Antibody side chains against ribosomal protein uL30m

This site on large ribosomal subunit protein uL30m, from Pezizomycotina, posed a mixed chemical problem: a largely nonpolar helix face and neighbouring strands lay among side chains of both charges. A binder had to cover the greasy surface while accommodating those charges.

Target: MSYFRITLTRSGIGMPKRTQGVLKALGLRHRMTTVFYPVTPEVAGQIMRVKELVTVQEVDKPLTKSEVRAERRPDPGFYLESAAPRG

Starting antibody Fv: VH: EVQLVQSGAEVKKPGASVKVSCKASGYRFTIYITHWVRQAPGQGLEWIGYIFALIRLTTYARKFQGRVTMTADTSTSTVYMELSSLRSEDTAVYYCARDKAIFRMELEYWGQGTLVTVSS VL: DVQVTQSPSSLSASVGDRVTITCRSSQSTLDSNGKHLLSWYLHKPGKAPQLLIYEASKRASGVPDRFSGSGSGTDFTLTISSLQPEDFATYYCQQDYSDLITFGQGTKVEIK

Co-folded model of the target and the binder:
């Protein structure tokens, strides 16, 4: 079973209420929120309504919120090799 | 890996119709938009329209409204473009193409092209 | 309808030359995400078109870094920093506006 991986790339603030409703139904509340849904015509139709606000990938299985967060982490700064700490 | 393979060349008379096929492999074609683009001899690229098979959505350029129909057969992973009421100016190479990413309009993968000749 | 105009219609250049092609659209290419929905394609006779640049400035996979795109709003430029023999082709810009694609009329680059 394949899934759509959907990431909100721009806030829905200022968009029509119907558009914001679609984002809410998909669970896309904050910029960079990532959600996963099965590939179905209903989900695809919803994504089409907000396609300008999201990026979409097909994946084999969903990731948890912690797994998505882990993909975005920079390398840990445990040893800062004479460099100043990152702010 | 991603391949789009089109049907062979066609010769048609004015007033007839032509149906060009585009068989997809290496990806789930229903979730990507498939476009049709043509180039007449001595002319530039001209976008005809697209089909999104998963939700059966089609969009056609205004020039082709009423003459073009795009369909898909999910069992064979094949998209079809039918152009009716052919004229000599419809002589062109017809390409199918797929978006780079889902719901993007950047045409990264292309079929090999199908020459359609309309002559009396 | 969106109108997309390329300049020049054709040009001749030598291997090693810097080549620039411009594209002007009647409608802004900027989408709601702040991205410029403008792409560049290379087309050689007998072959399918090839995507070179997307989002105005991003190179497609496998495209050499001598190809670059720039511009914003309605005015865009494709630059080939050092023309190679294989770059002889016709180049097209493409705008996506309201789910409709419009190609420029093309620019033929001849190597002399």
């Amino acid at each position: 079973m394949s899934y759509f991986r959907i990431t909100l790339t721009r806030s829905g603030i200022g968009m029509p209420k119907r558009t914001q409703g679609v984002l809410k139904a998909l669970g896309l509340r904050h910029r960079m929120t990532t959600v996963f849904y099965p590939v179905t015509p209903e989900v695809a139709g919803q994504i089409m309504r907000v396609k300008e606000l999201v990026t979409v990938q097909e994946v084999d299985k969903p990731l948890t919120k912690s797994e998505v967060r882990a993909e975005r982490r920079p390398d840990p700064g445990f040893y800062l090799e004479s460099a100043a700490p990152r702010g | 890996e991603v391949q789009l393979v089109q049907s062979g060349a066609e010769v048609k008379k004015p007033g007839a119709s032509v149906k060009v096929s585009c068989k997809a492999s290496g990806y789930r074609f229903t979730i990507y938009i498939t476009h049709w683009v043509r180039q007449a001899p001595g002319q530039g690229l001209e976008w005809i329209g697209y089909i999104f098979a998963l939700i059966r959505l089609t969009t056609y350029a205004r020039k082709f409204q009423g003459r073009v129909t795009m369909t898909a057969d999910t069992s064979t992973s094949t998209v079809y473009m039918e152009l009716s009421s052919l004229r000599s100016e419809d002589t062109a190479v017809y390409y199918c193409a797929r978006d780079k990413a889902i719901f993007r309009m950047e045409l990264e993968y292309w079929g090999q092209g199908t020459l359609v000749t309309v002559s009396s | 309808d969106v109108q997309v105009t390329q300049s020049p219609s054709s040009l001749s250049a030598s291997v090693g030359d810097r080549v620039t092609i411009t594209c002007r659209s009647s409608q802004s290419t900027l989408d709601s995400n702040g991205k410029h929905l403008l792409s560049w394609y290379l087309h050689k006779p007998g072959k399918a078109p090839q995507l070179l640049i997307y989002e105005a400035s991003k190179r497609a996979s496998g495209v050499p870094d001598r190809f670059s795109g720039s511009g914003s709003g309605t005015d865009f430029t494709l630059t080939i920093s050092s023309l190679q023999p294989e770059d002889f082709a016709t180049y097209y810009c493409q705008q996506d506006y309201s789910d409709l694609i419009t190609f420029g009329q093309g620019t033929k680059v001849e190597i002399k």

Binder residues carry H: or L: for the heavy or light chain, and target residues have no prefix. Numbering is sequential along each chain. Every structure and effect on binding described here was computed, not measured.

Given H:Leu54Ile + L:Ser32Ile in the first round, the model expected improved binding. H:Ile54 kept leucine's contacts with Pro41 and Ala44 and added Thr40. Where serine had only grazed Glu52 and Leu53, L:Ile32 settled against both and Met15. Either gain in nonpolar coverage could have helped. This design became the template, the running best on which further swaps were made.

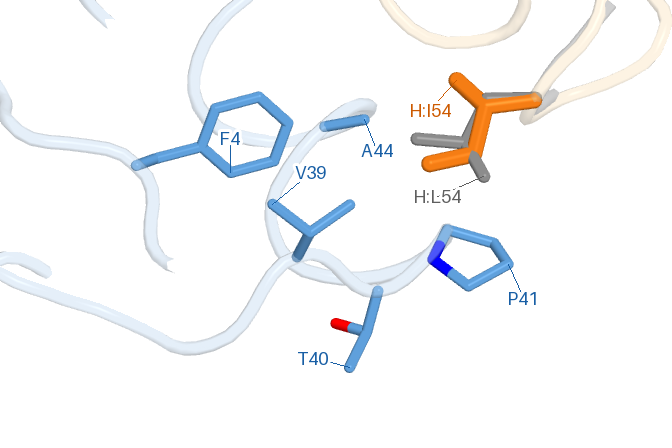
H:Leu54Ile, with the old side chain gray, the new one orange, and target residues including Thr40, Pro41 and Ala44 blue. Dashes in these pictures mark polar contacts in a single prediction; the description keeps to bonds found in a majority of the models.

From what the model said, H:Arg28Glu + H:Ile54Leu likely diminished binding greatly. Arginine had formed a salt bridge with Glu58 and a hydrogen bond with Ser2. Glutamate lost both and put like charges together, probably the main cost, since H:Leu54 retained isoleucine's partners and added Phe4. The template stayed.

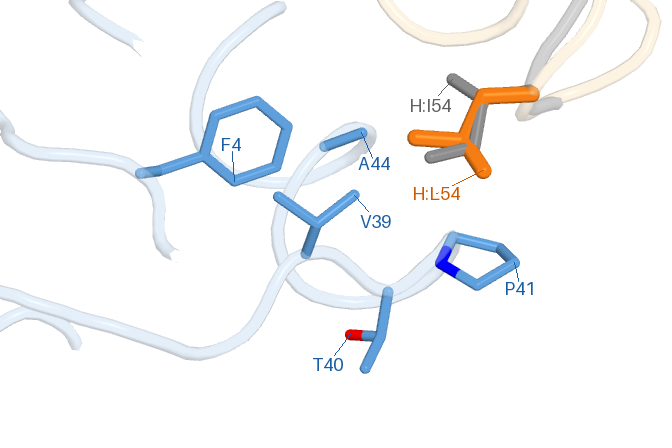
H:Ile54Leu beside Phe4, Thr40, Pro41 and Ala44.

When H:Ile54Leu + H:Leu57Met were introduced, looser binding was predicted, and neither was kept. Leucine lost Thr40 this time, while methionine merely preserved the contact with Met48. H:Arg28 also lost its bond to Ser2, and new packing elsewhere apparently did not compensate.

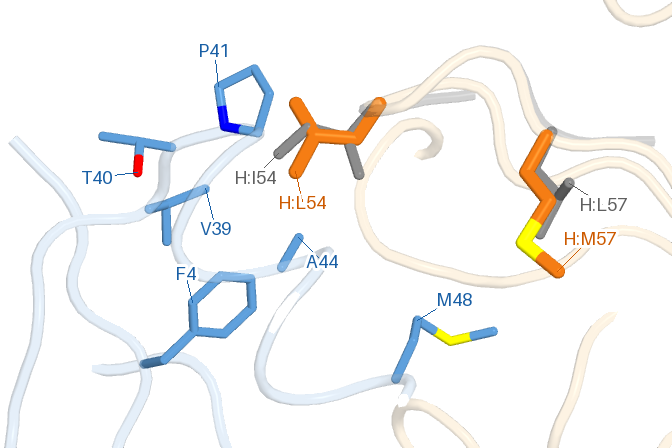
H:Ile54Leu + H:Leu57Met with Thr40, Pro41, Ala44 and Met48.

The next round tried H:Arg104Leu + L:Asn33Glu; binding dropped, per the model. H:Leu104 could not replace arginine's hydrogen bond to the Val54 backbone. L:Glu33 still touched Arg10 but lost asparagine's hydrogen bonds to it and to the Glu52 backbone. Either polar loss could have mattered, and both swaps were discarded.

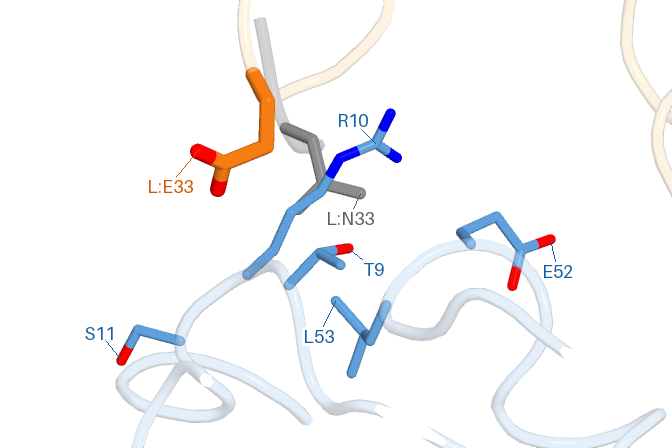
L:Asn33Glu near Arg10, Glu52 and Leu53.

Given H:Ile54Thr + H:Ile102Trp, the model expected sharply diminished binding, so the template stood. The smaller, more polar threonine let go of Thr40, Pro41 and Ala44. Tryptophan kept Val56 but traded Gln57 for Phe4 and Ile47. Uncovering the start of the helix plausibly hurt, though the bulky indole may also have fitted poorly.

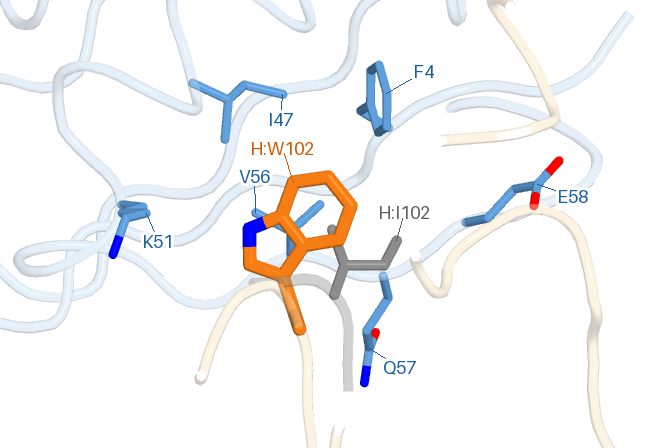
H:Ile102Trp among Phe4, Ile47, Val56 and Gln57.

By the model's account, H:Ile55Leu + H:Ile102Ser likely weakened binding. Leucine shifted from Pro41 to Ala44 and Met48, while serine gave up isoleucine's hold on Val56 and Gln57. A short polar side chain probably left that strand uncovered. The pair was set aside.

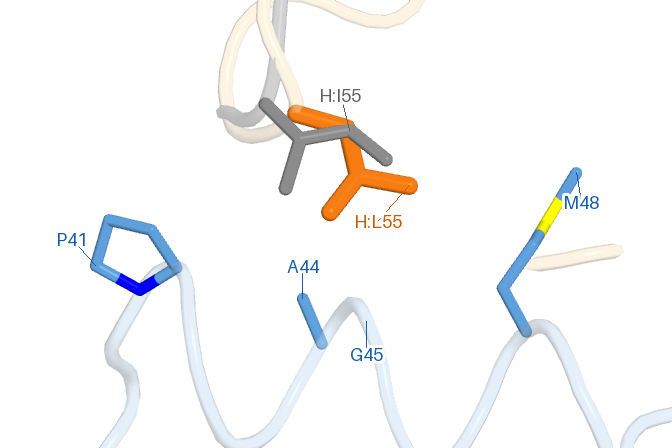
H:Ile55Leu alongside Pro41, Ala44, Gly45 and Met48.

Introducing H:Met105Ser + L:Asn33Gly gave tighter predicted binding, and both entered the template. Neither residue at H:105 made lasting target contact, and glycine surrendered asparagine's hydrogen bonds. However, L:Asp31 now met Glu52, H:Ile102 reached Glu58, and H:Phe103 regained Val56. Glycine's backbone freedom may have let its loop settle, or serine may have acted indirectly.

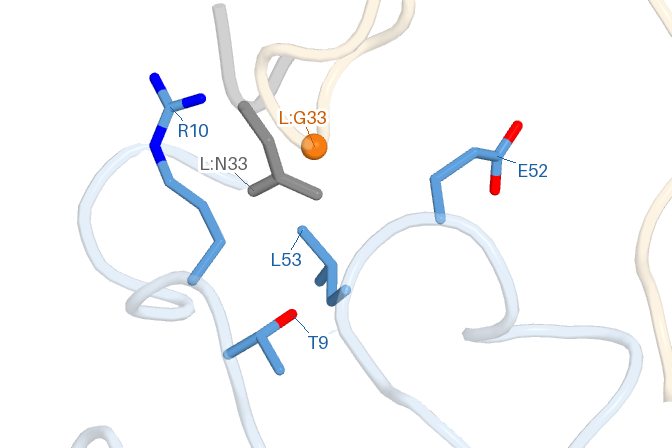
L:Asn33Gly near Arg10, Glu52 and Leu53.

H:Arg28Thr + H:Ala101Pro were tried next; modelled binding fell, and neither was retained. Threonine hydrogen-bonded to Glu58 but lacked the salt bridge and the link to Ser2. Proline gained Val56, which alanine had not engaged, while neighbouring H:Ile102 moved off Gln57 and Glu58. Lost charge pairing or the rearranged loop could have been responsible.

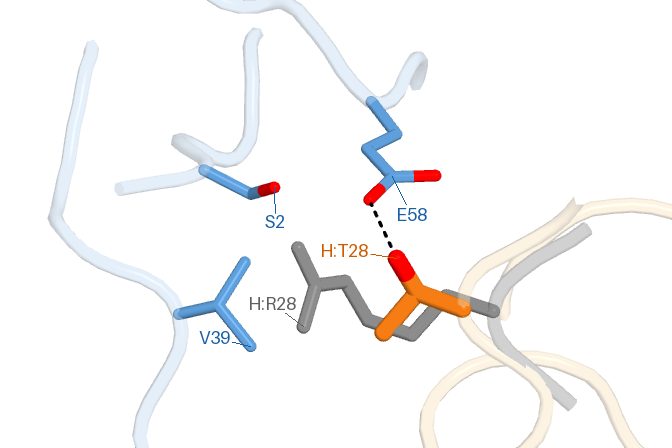
H:Arg28Thr with Ser2, Val39 and Glu58.

Given H:Arg28Thr + L:Gly33Tyr, diminished binding was expected. Threonine again forfeited the salt bridge. Tyrosine spread across Arg10, Met15, Glu52 and Leu53, far beyond glycine's light touch, but L:Asp31 and L:Ile32 lost Glu52, and the backbone hydrogen bond to Arg10 passed from L:Ile32 to tyrosine. The ring seemed partly to displace its neighbours. The template was unchanged.

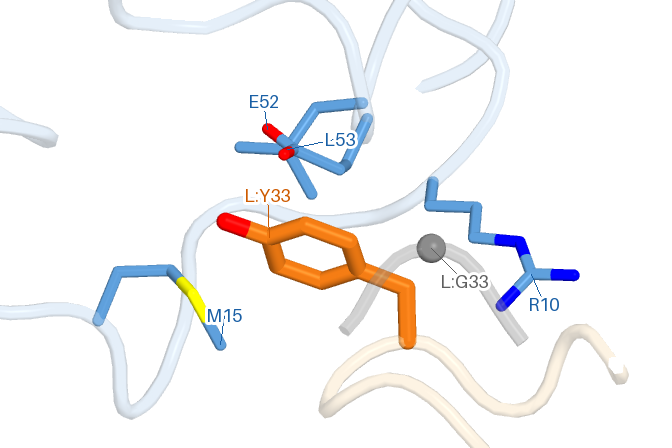
L:Gly33Tyr beside Arg10, Met15, Glu52 and Leu53.

According to the model, L:Gly33Gln + L:Asp99Tyr likely reduced binding by a wide margin. Glutamine added hydrogen bonds to Thr9, Arg10 and Glu52. Tyrosine lay against Met48 and Lys51 but removed aspartate's salt bridge to that lysine. Covering a charge while taking away its partner was the likelier penalty. Neither swap was kept.

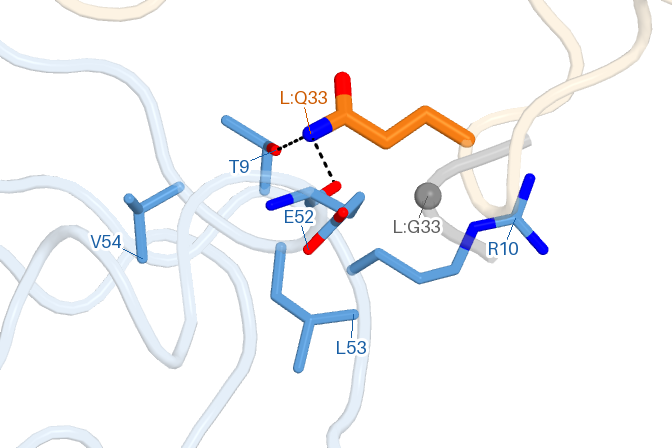
L:Gly33Gln with Thr9, Arg10 and Glu52.

With H:Arg104Leu + L:Gly33Leu introduced, the prediction was looser binding, and the template remained. Arginine's hydrogen bonds to the Lys51 and Val54 backbone vanished, as leucine's side chain has no donor. L:Leu33 engaged Arg10 and Glu52, but L:Asp31 lost Glu52 and L:Ile32 lost Leu53, again suggesting competition within the loop.

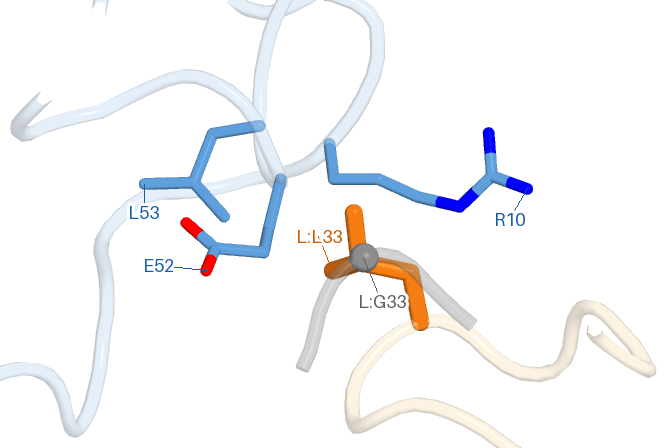
L:Gly33Leu near Arg10, Glu52 and Leu53.

Another round tried H:Ile33Tyr + L:Gly33Asn; binding held about steady, per the model. Where isoleucine had only brushed Met48, tyrosine rested on it and hydrogen-bonded to Lys51. Asparagine recovered its bond to the Glu52 backbone. Losses elsewhere, including H:Ile55 on Ala44 and L:Asp31 on Glu52, may have cancelled these gains. The pair was not adopted.

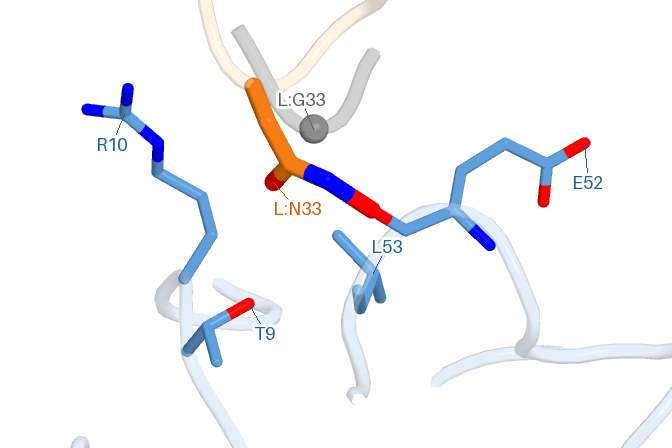
L:Gly33Asn beside Thr9, Arg10 and Glu52.

Given H:Ile54Phe + L:Lys35Tyr, the model expected essentially unaltered binding, and the template stood. Phenylalanine covered isoleucine's patch plus Val39, suggesting room for a larger hydrophobe. Tyrosine leaned on Arg10, whereas lysine had skimmed Thr9 and Glu52. Against that, H:Arg28 and H:Ile102 lost packing with Glu58.

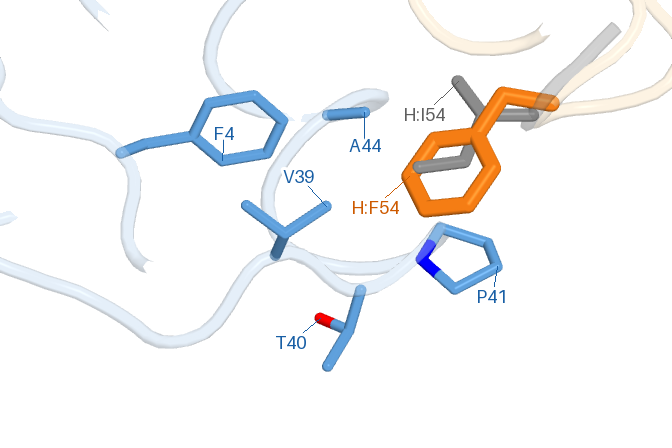
H:Ile54Phe with Val39, Thr40, Pro41 and Ala44.

From what the model said, H:Ile55Val + L:Gly33Ile likely diminished binding. The shorter valine held Ala44 but no longer reached Pro41. L:Ile33 pressed on Arg10 and Glu52, while L:Ile32 lost Leu53 and its backbone bond to Arg10. Reduced helix coverage and a crowded loop were both plausible causes. Both swaps were dropped.

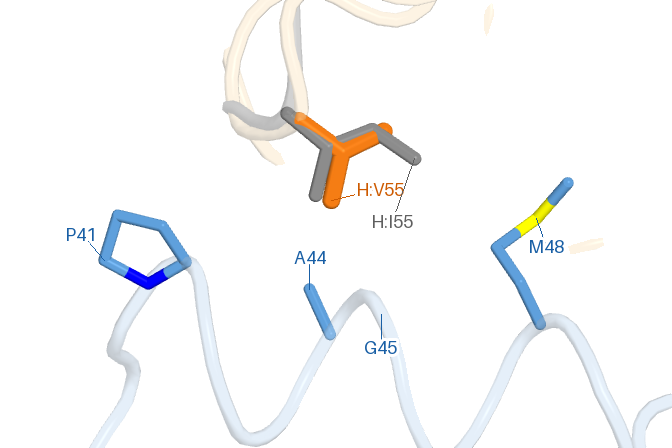
H:Ile55Val alongside Pro41, Ala44 and Met48.

Introducing H:Ile54Leu + L:Gly33Asp loosened predicted binding, so neither went forward. Leucine again missed Thr40, and aspartate found no stable partner despite the nearby Arg10. H:Ile31 also came off Phe4 and H:Phe103 off Lys51, so the cost may have been spread across the interface.

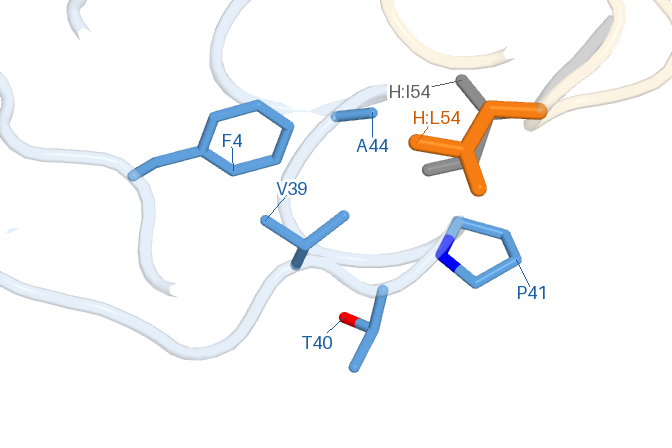
H:Ile54Leu near Thr40, Pro41 and Ala44.

H:Ile55Leu + H:Asp99Gly were then tried; binding rose, per the model, and both were kept. Leucine released Pro41, held Ala44 and added Gly45 and Met48, plausibly suiting the shallow surface left by the helix's alanine and glycine. Neither residue at H:99 steadily touched the target, so contacts could not explain any contribution there. Leucine's earlier setback may thus have come from the accompanying H:Ile102Ser.

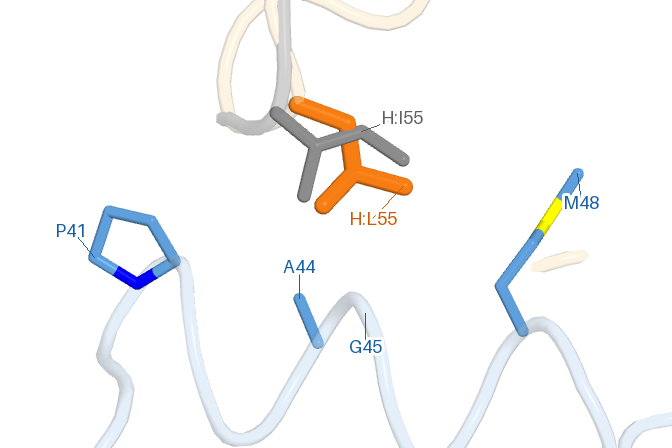
H:Ile55Leu with Pro41, Ala44, Gly45 and Met48.

That design was the best overall, with a confidently modelled interface and far better predicted binding than the start. It carried H:Leu54Ile + H:Ile55Leu + H:Asp99Gly + H:Met105Ser + L:Ser32Ile + L:Asn33Gly.

Final design: VH: EVQLVQSGAEVKKPGASVKVSCKASGYRFTIYITHWVRQAPGQGLEWIGYIFAILRLTTYARKFQGRVTMTADTSTSTVYMELSSLRSEDTAVYYCARGKAIFRSELEYWGQGTLVTVSS VL: DVQVTQSPSSLSASVGDRVTITCRSSQSTLDIGGKHLLSWYLHKPGKAPQLLIYEASKRASGVPDRFSGSGSGTDFTLTISSLQPEDFATYYCQQDYSDLITFGQGTKVEIK

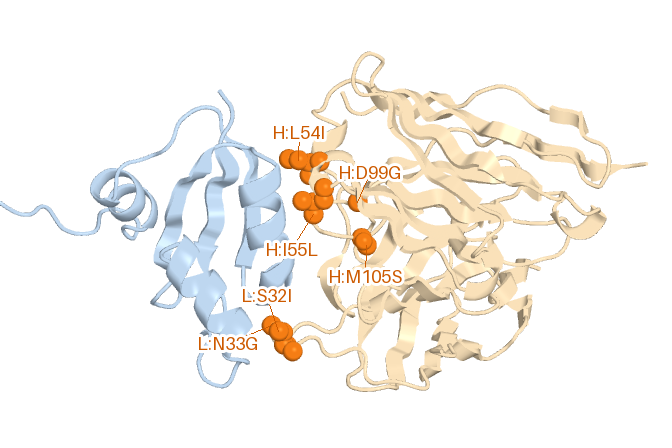
The whole final complex, with the target pale blue, the binder pale orange, and side chains that differ from the start as orange spheres.

The predictions favor a nonpolar centre flanked by paired charges, although swaps always came in twos and no single effect was isolated. On the helix, they favor isoleucine at H:54 over Thr40, Pro41 and Ala44, with phenylalanine apparently tolerated, and H:Phe52, H:Leu55 and H:Phe103 around Met48. H:Ile31 and H:Ile102 supply medium-sized hydrophobes for the strands, and L:Ile32 covers Met15 and Leu53, preferably with glycine beside it at L:33. The polar anchors are H:Arg28 for Glu58, L:Asp99 for Lys51, and H:Arg104 as a donor to the target's backbone.

The predictions argue against removing or reversing those charges, placing small polar residues at H:54 or H:102, and putting bulky or acidic side chains at L:33, where new contacts often came at a neighbour's expense.